Client: The target is a helix-turn-helix protein from Bacteroidota.
Target sequence: MKEISSEEKRLLINLANRIKSLRIEKGYSNYEHFANDSGISRTQYGRYEQGDNLKFLTLCKVLDGLGITLKEFFSEGFDH
Starting VH and VL, the first reference: VH: EVQLVESGGGLVQPDGSLRLSCAVSGYSISSGHDLNWIRQAPGKGLEWVASVGALGGAYYNPSVKGRITISRDDSKNTFYLQMNSLRAEDTAVYYCAREYGDDDAIFFDVWGQGTLVTVSS VL: DIQLTQSPSSLSASVGDRVTITCRASQSVSVDGNNWLNWYQQKPGKAPKLLIYAASSLQSGVPSRFSGSGSGTDFTLTISSLQPEDFATYYCQQEYAYPLTFGQGTKVEIK

Backbone model:
Amino acid sequence: MKEISSEEKRLLINLANRIKSLRIEKGYSNYEHFANDSGISRTQYGRYEQGDNLKFLTLCKVLDGLGITLKEFFSEGFDH
Amino acid sequence: EVQLVESGGGLVQPDGSLRLSCAVSGYSISSGHDLNWIRQAPGKGLEWVASVGALGGAYYNPSVKGRITISRDDSKNTFYLQMNSLRAEDTAVYYCAREYGDDDAIFFDVWGQGTLVTVSS
Amino acid sequence: DIQLTQSPSSLSASVGDRVTITCRASQSVSVDGNNWLNWYQQKPGKAPKLLIYAASSLQSGVPSRFSGSGSGTDFTLTISSLQPEDFATYYCQQEYAYPLTFGQGTKVEIK
Repeated sequence: MKEISSEEKRLLINLANRIKSLRIEKGYSNYEHFANDSGISRTQYGRYEQGDNLKFLTLCKVLDGLGITLKEFFSEGFDH
Repeated sequence: EVQLVESGGGLVQPDGSLRLSCAVSGYSISSGHDLNWIRQAPGKGLEWVASVGALGGAYYNPSVKGRITISRDDSKNTFYLQMNSLRAEDTAVYYCAREYGDDDAIFFDVWGQGTLVTVSS
Repeated sequence: DIQLTQSPSSLSASVGDRVTITCRASQSVSVDGNNWLNWYQQKPGKAPKLLIYAASSLQSGVPSRFSGSGSGTDFTLTISSLQPEDFATYYCQQEYAYPLTFGQGTKVEIK
């Protein structure tokens, strides 16, 4: 097992915050409801909103649930 | 080597309070693994109590919600379980356990030795 | 909440026996090909120890006589040839949804 760097952690926190804000914007106040509708386990999804790392294809599954493109998702908050 | 060591257990009166600690060595808790508390009443099975993640978000078993707070202090590399309004059914050995895994599997890979909490009747 | 029911609650067996323990979930703990079901072993006075994760994956350092199978709501832990050190209580645990839950346990004793 390999620890993540503080820069890697910042990226994961940014990712988590973006996912959470978009879920709320889509009208899902309950993250478990969103996870169910998206075909993602409730604990798995909850952990992504808490900063856990995820695979690229898993992120794509989340974005499919949000109804947003990769371009739209990465348009804000990642380039610094 | 990753190690978890619980402390803070003991005898407490009903309606009392107690704070358990889970001291972590072998990695920095700021690196991201969720921490869980699991308890086991004498002669009984395992019951999940609470979980806390990297952003401080917490999940609780409904059986303890409102009486128990899980927290973390990254500067001390330690997790805590604050227990209030204690009842006889809270008597148990309390374990802390680290979550490990990825998108395909999550499990408790490292457990502490446990600390006993006894709520006198 | 997802309830896990293990069968049997206890069993007696001899060294060398094949032992099978089942775990039934009250709703599916599988999604998109992933099984969110783990197995732990616990000896008296000790913390639990992970044996199997994701229904069928063997944890590092766990003897190959242990195996797991199943999906959806029905899961099985198998010990192919019981050894003296395998007398313990075994728990299934689901990681699909909060609250996380364990089965009631299966105690395996020497006959």
Every structure and binding effect discussed here is a computer prediction, not a laboratory measurement. Residues are numbered sequentially along each chain. The first design carries Y98R in VL. What does that tyrosine do, and how does arginine fare?

Consultant: VL Y98 sits in CDR-L3 and rests against target T43, a helix residue. The mutation is predicted to be tolerated: the design ranks about level with the reference, which stays as it is. R98 hydrogen-bonds to target Y31, but VL E95 loses its salt bridge with target R47. The likely reason for the level result is that one polar contact is traded for another.

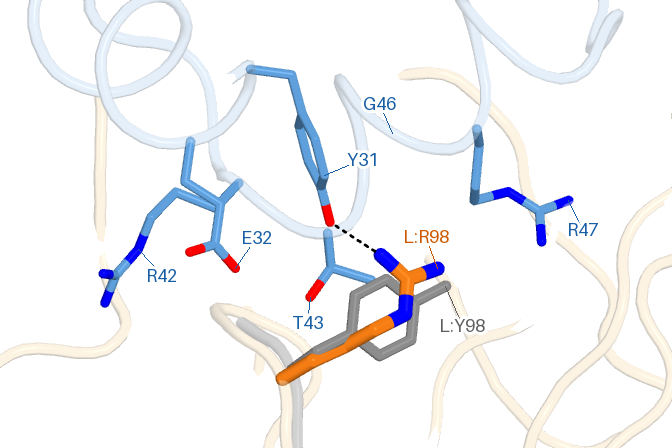
VL Y98R beside target residues Y31, T43 and R47, with the old side chain gray, the new one orange and the target blue. In every panel, a dashed line is a polar contact in that particular model; the text counts only contacts that most of the models share.

Client: Next door in CDR-L3, A97 lies against target R42. What if it becomes slightly larger, as A97V in VL?

Consultant: That design ranks lower, so the reference is unchanged. The model does not place V97 with any certainty, and the contact with R42 is no longer dependable. Perhaps the extra bulk is awkward in a spot that suits a small residue.

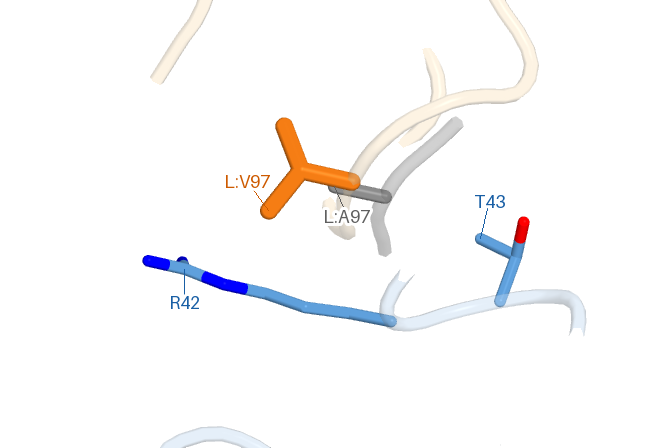
VL A97V beside target residues R42 and T43.

Client: Now a pair: Y59D in VH plus D32Y in VL. What do the original residues touch?

Consultant: VH Y59, in CDR-H2, lies against target Y31. VL D32, in CDR-L1, forms a salt bridge with target K61. Together the mutations are computed to be unfavorable, and the reference stays. Neither new side chain has a reliable predicted position. Losing the acid opposite a lysine probably hurts, as may losing an aromatic contact with Y31, but the two effects cannot be separated here.

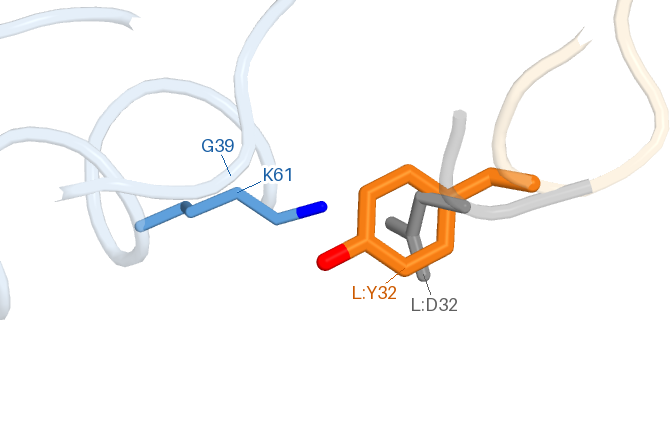
VL D32Y beside target residues G39 and K61.

Client: Back to CDR-L3, with Y96D in VL. The tyrosine packs against target S41, and its backbone hydrogen-bonds with R42 and T43. Does an acid suit that place?

Consultant: The mutation is predicted to be advantageous. This design outperforms the reference in silico and replaces it. D96 keeps backbone bonding with R42 and T43, adds hydrogen bonds to S41, and forms a salt bridge with R42. Opposite charges offer a simple explanation, and since this is a single mutation, the gain belongs to it.

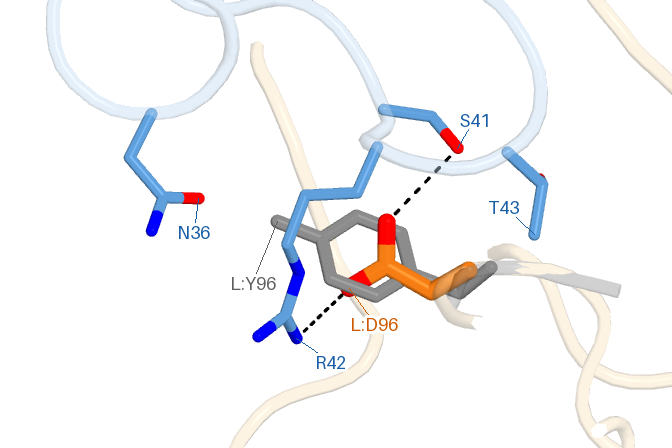
VL Y96D beside target residues N36, S41, R42 and T43.

Client: With D96 in the reference, Y98R in VL can be asked again. Y98 still rests against target T43. Is the answer the same?

Consultant: No, this time the design ranks lower and is not carried forward. R98 only grazes Y31, E32, T43 and G46 on the target. Elsewhere, VH D34 loses a salt bridge with target R47, and VH D102 loses one with target K55, though a few backbone hydrogen bonds appear. The arginine probably finds no strong partner on a surface that already presents R42 and R47.

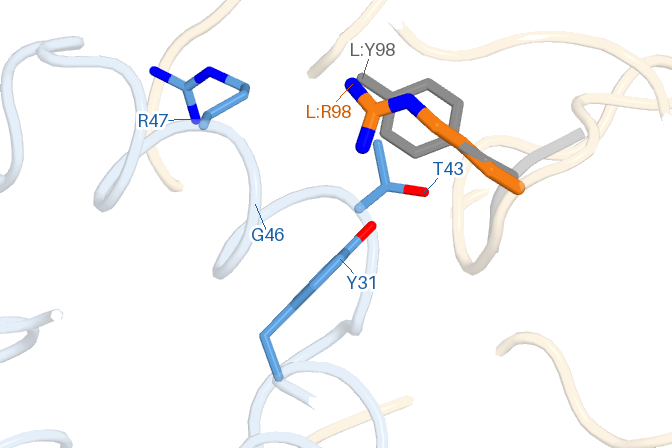
VL Y98R beside target residues Y31, T43, G46 and R47, in the reference that carries VL D96.

Client: Then D103Y in VH plus A97Q in VL. D103 looks busy.

Consultant: It is. In CDR-H3, its side chain hydrogen-bonds to target Y48, T58 and the backbone of K55, and its own backbone bonds to Q44. VL A97 simply lies against R42. The pair is predicted to be highly damaging, ranking far lower, and the reference holds. Neither Y103 nor Q97 settles into a trustworthy position. Tyrosine is bulkier than aspartate and lacks its charge, so it probably cannot replace that polar network, though Q97 may share the blame.

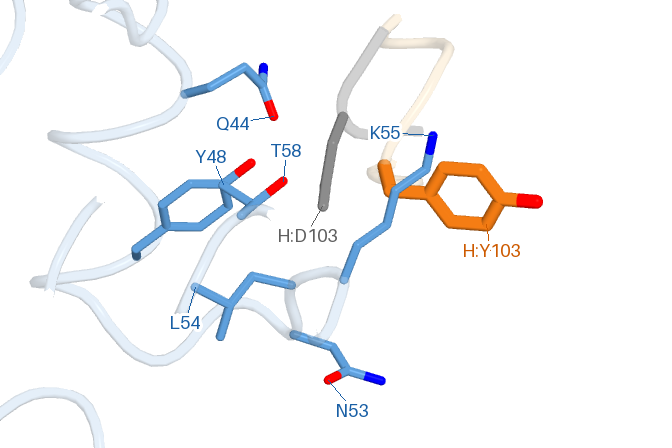
VH D103Y beside target residues Q44, Y48, N53, L54, K55 and T58.

Client: CDR-H1 next: S31A plus D34R, both in VH. What is there beforehand?

Consultant: S31 only brushes target K2, E3 and I4. D34 has a salt bridge with target R47 but also sits near D52, another acid.

Client: So arginine would give up one attraction and might gain another. Which way does it go?

Consultant: Strongly upward: the design ranks far higher and becomes the reference. R34 now pairs with D52 and hydrogen-bonds to Q50, although it lies close to the like-charged R47. A31 rests against M1. Relief of the clash between acids is a plausible cause, but the mutations arrive together, so neither can claim the gain alone.

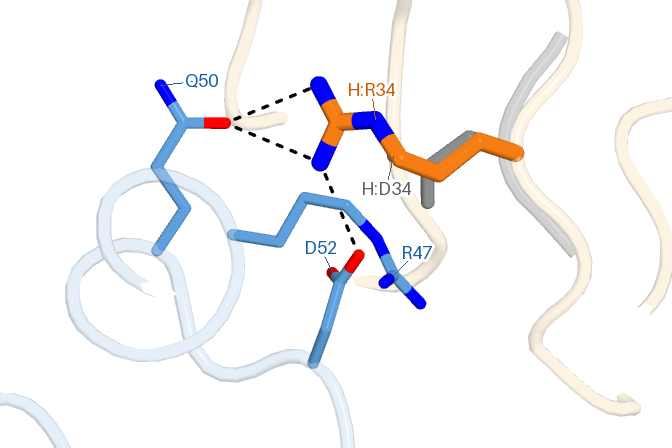
VH D34R beside target residues R47, Q50 and D52.

Client: What about L55N in VH with E95W in VL? L55, in CDR-H2, packs against target K9 and G51, and E95 offers a backbone hydrogen bond to T43.

Consultant: The pair is computed to be unfavorable, so the reference remains. N55 touches I13 and hydrogen-bonds to the backbone of G51, while W95 keeps the bond to T43 and packs against it. The listed contacts do not explain the drop. One possibility is that polar asparagine is a poorer match than leucine for the oily I13.

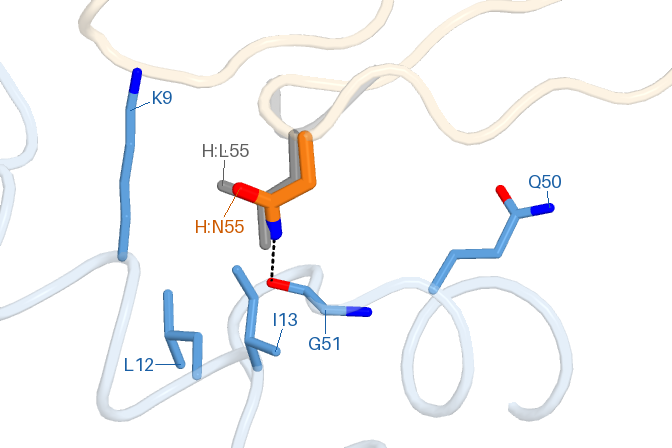
VH L55N beside target residues K9, L12, I13, Q50 and G51.

Client: If polarity might be the trouble, consider a large aromatic: L55W plus Y59L, both in VH. Y59 now touches target Y31, G46 and Q50, and its side chain bonds to the backbone of G46.

Consultant: This design ranks far lower and is set aside. W55 actually reaches more of the target, touching I4, K9, L12 and G51. But L59 has no lasting contact, and nearby hydrogen bonds to Q50 from VH R34 and A58 vanish. Leucine has neither the ring nor the hydroxyl of tyrosine, which may account for part of the loss. The share due to W55 is unknown.

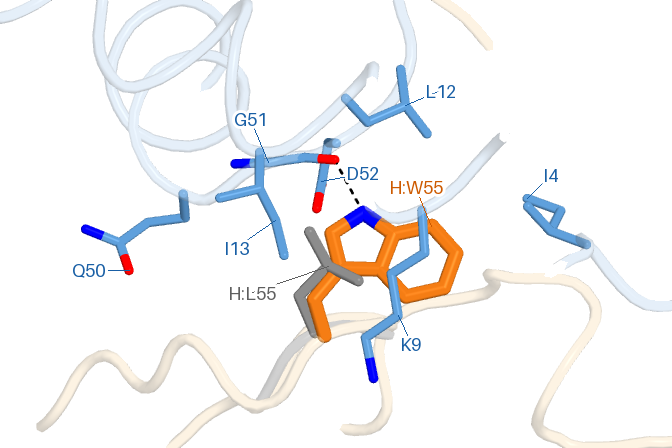
VH L55W beside target residues I4, K9, L12, I13, Q50, G51 and D52.

Client: A58 in VH CDR-H2 has a backbone hydrogen bond to target Q50. Does A58T disturb it?

Consultant: Hardly. The mutation is predicted to be tolerated, with a ranking about equal to the reference, which is kept. T58 makes the same bond, as might be expected when the contact comes from the backbone rather than the side chain.

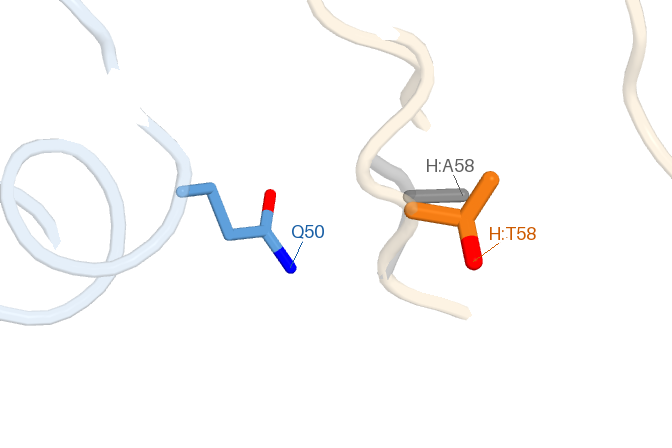
VH A58T beside target residue Q50.

Client: Now A31R in VH plus Y98L in VL. A31 rests against M1, and Y98 against T43.

Consultant: Together they underperform badly in silico, and the reference stands. R31 still touches M1, but the backbone pairing between VH S30 and target I4 is lost, as is VH H33's contact with M1. L98 only skims Y31, E32 and T43. A long, charged side chain may unsettle this part of CDR-H1, and leucine lacks tyrosine's aromatic ring; the data cannot divide the loss.

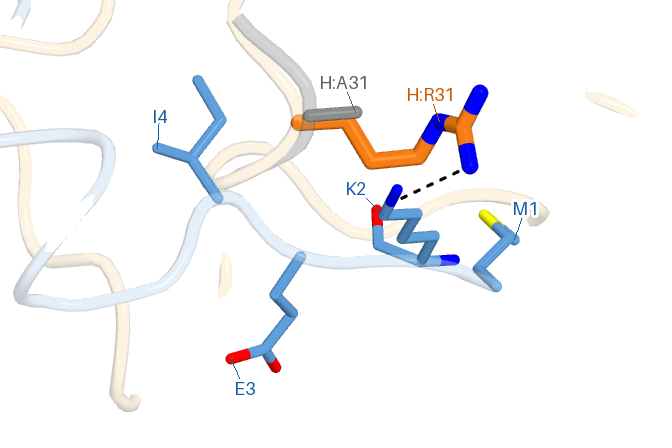
VH A31R beside target residues M1, K2, E3 and I4.

Client: G32D plus D103P, both in VH? G32 scarcely meets target I4, while D103 still hydrogen-bonds to Y48, T58 and the backbone of K55.

Consultant: The combination ranks lower and is not adopted. D32 packs against I4, and P103 against N53 and L54. Proline's side chain cannot form the hydrogen bonds that aspartate makes, which is the likeliest cost, though G32D may contribute.

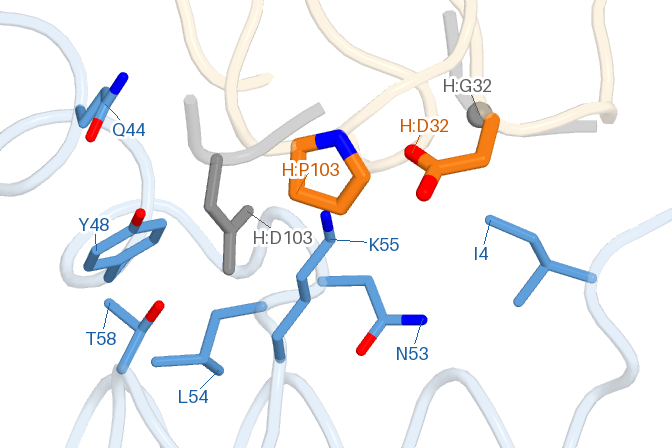
VH G32D and D103P beside target residues I4, Q44, Y48, N53, L54, K55 and T58.

Client: Next, S28I plus L55P in VH. S28 lightly meets target E3, and L55 still covers K9 and G51.

Consultant: The pair is predicted to be severely damaging, so the reference is retained. I28 packs against E3, an oily side chain beside an acid. P55 shifts to L12, giving up K9 and G51. Hydrogen bonds from S30, R34 and A58 in VH also disappear. Leucine's loss of reach when replaced by proline may matter, but the blame remains shared.

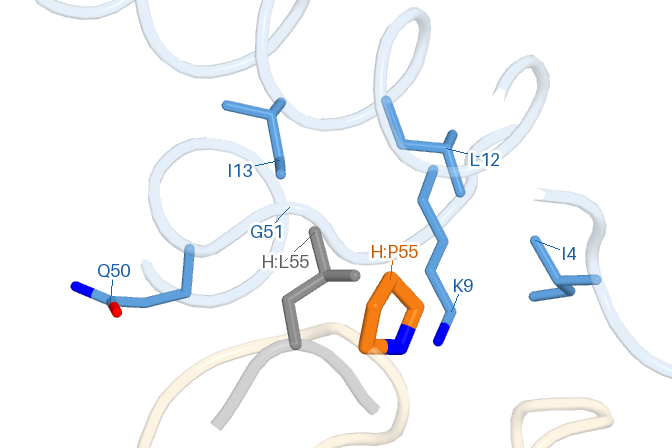
VH L55P beside target residues I4, K9, L12, I13, Q50 and G51.

Client: What if two earlier changes are reversed, with R34D in VH and D96Y in VL? R34 pairs with target D52, and D96 with R42.

Consultant: That ranks far lower, and the reference keeps both residues. D34 is again near the like-charged D52. Y96 packs against S41 and R42 and hydrogen-bonds to N36, but it has no salt bridge. Losing two opposite-charge pairs is the natural reading, without a way to apportion the damage.

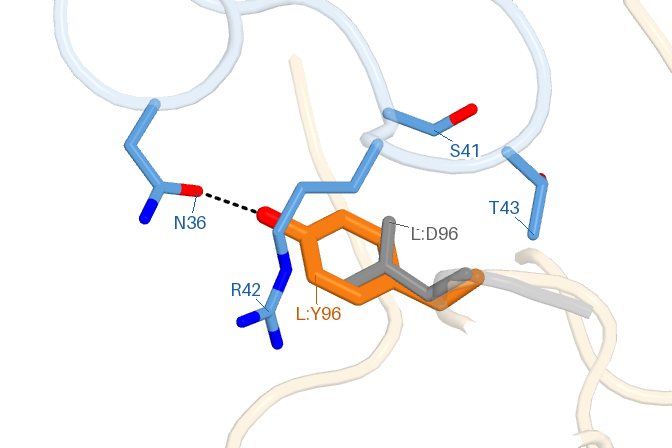
VL D96Y beside target residues N36, S41, R42 and T43.

Client: And A54I in VH plus W36H in VL? A54, in CDR-H2, barely reaches I4, whereas W36, in CDR-L1, packs against S41 and Q44.

Consultant: The pair is computed to be favorable. It ranks higher and becomes the reference. I54 now packs against K9, while H36 keeps S41 but gives up Q44. The larger isoleucine probably helps by filling more space, yet the separate effect of W36H is unknown.

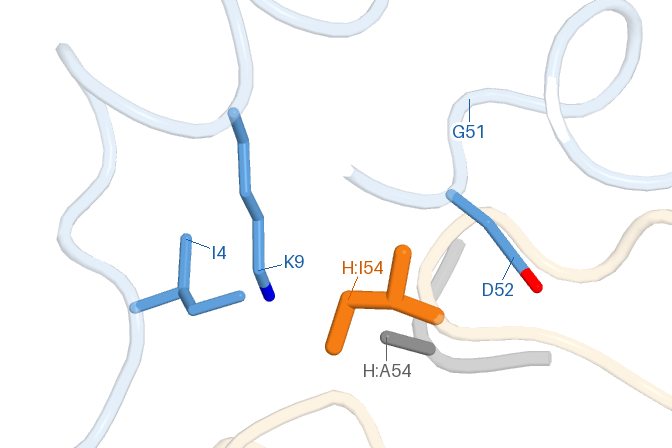
VH A54I beside target residues I4, K9, G51 and D52.

Client: Which design stands best overall?

Consultant: This last one, which ranks far higher than the start. It carries S31A, D34R and A54I in VH, plus W36H and Y96D in VL.
Best VH and VL: VH: EVQLVESGGGLVQPDGSLRLSCAVSGYSISAGHRLNWIRQAPGKGLEWVASVGILGGAYYNPSVKGRITISRDDSKNTFYLQMNSLRAEDTAVYYCAREYGDDDAIFFDVWGQGTLVTVSS VL: DIQLTQSPSSLSASVGDRVTITCRASQSVSVDGNNHLNWYQQKPGKAPKLLIYAASSLQSGVPSRFSGSGSGTDFTLTISSLQPEDFATYYCQQEDAYPLTFGQGTKVEIK

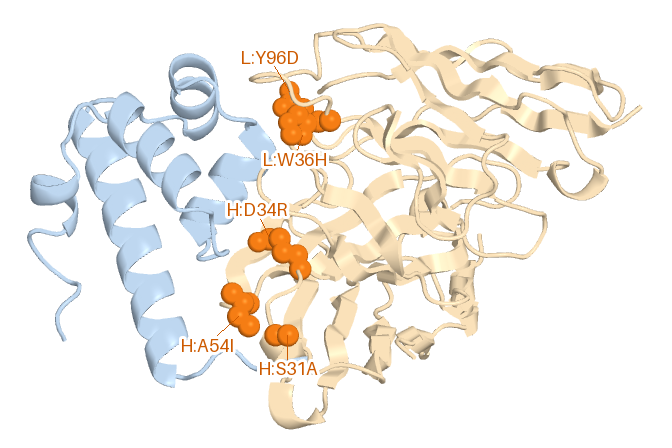
The whole complex, with the target pale blue, the binder pale orange and the side chains that differ from the start shown as orange spheres.

Client: So what does this target want from a binder?

Consultant: The predictions favor charges matched to their partners. An acid at VL 96 suits R42, the clearest lesson because Y96D is tested alone. At VH 34, arginine suits D52, though it is always tested with a partner mutation. At VH 103, keep aspartate for Y48, K55 and T58: tyrosine and proline both appear in lower-ranking pairs. VL D32 opposite K61 also looks worth keeping.

Shape matters too. VH 55 seems to want leucine, since asparagine, tryptophan and proline all sit in losing pairs, and VH 59 seems to want tyrosine. Isoleucine at VH 54 looks useful against K9, with its credit shared with W36H. VL 97 favors small alanine over valine, while VH 58 accepts alanine or threonine. At VL 98, tyrosine is the safer choice: arginine never improves the ranking, and leucine appears only in a losing pair.

Avoid placing acids beside D52, removing acids that face R42 or K61, or trading away the polar side chain at VH 103. And do not judge by added contacts alone: W55 touches more of the target, yet its design still falls far behind.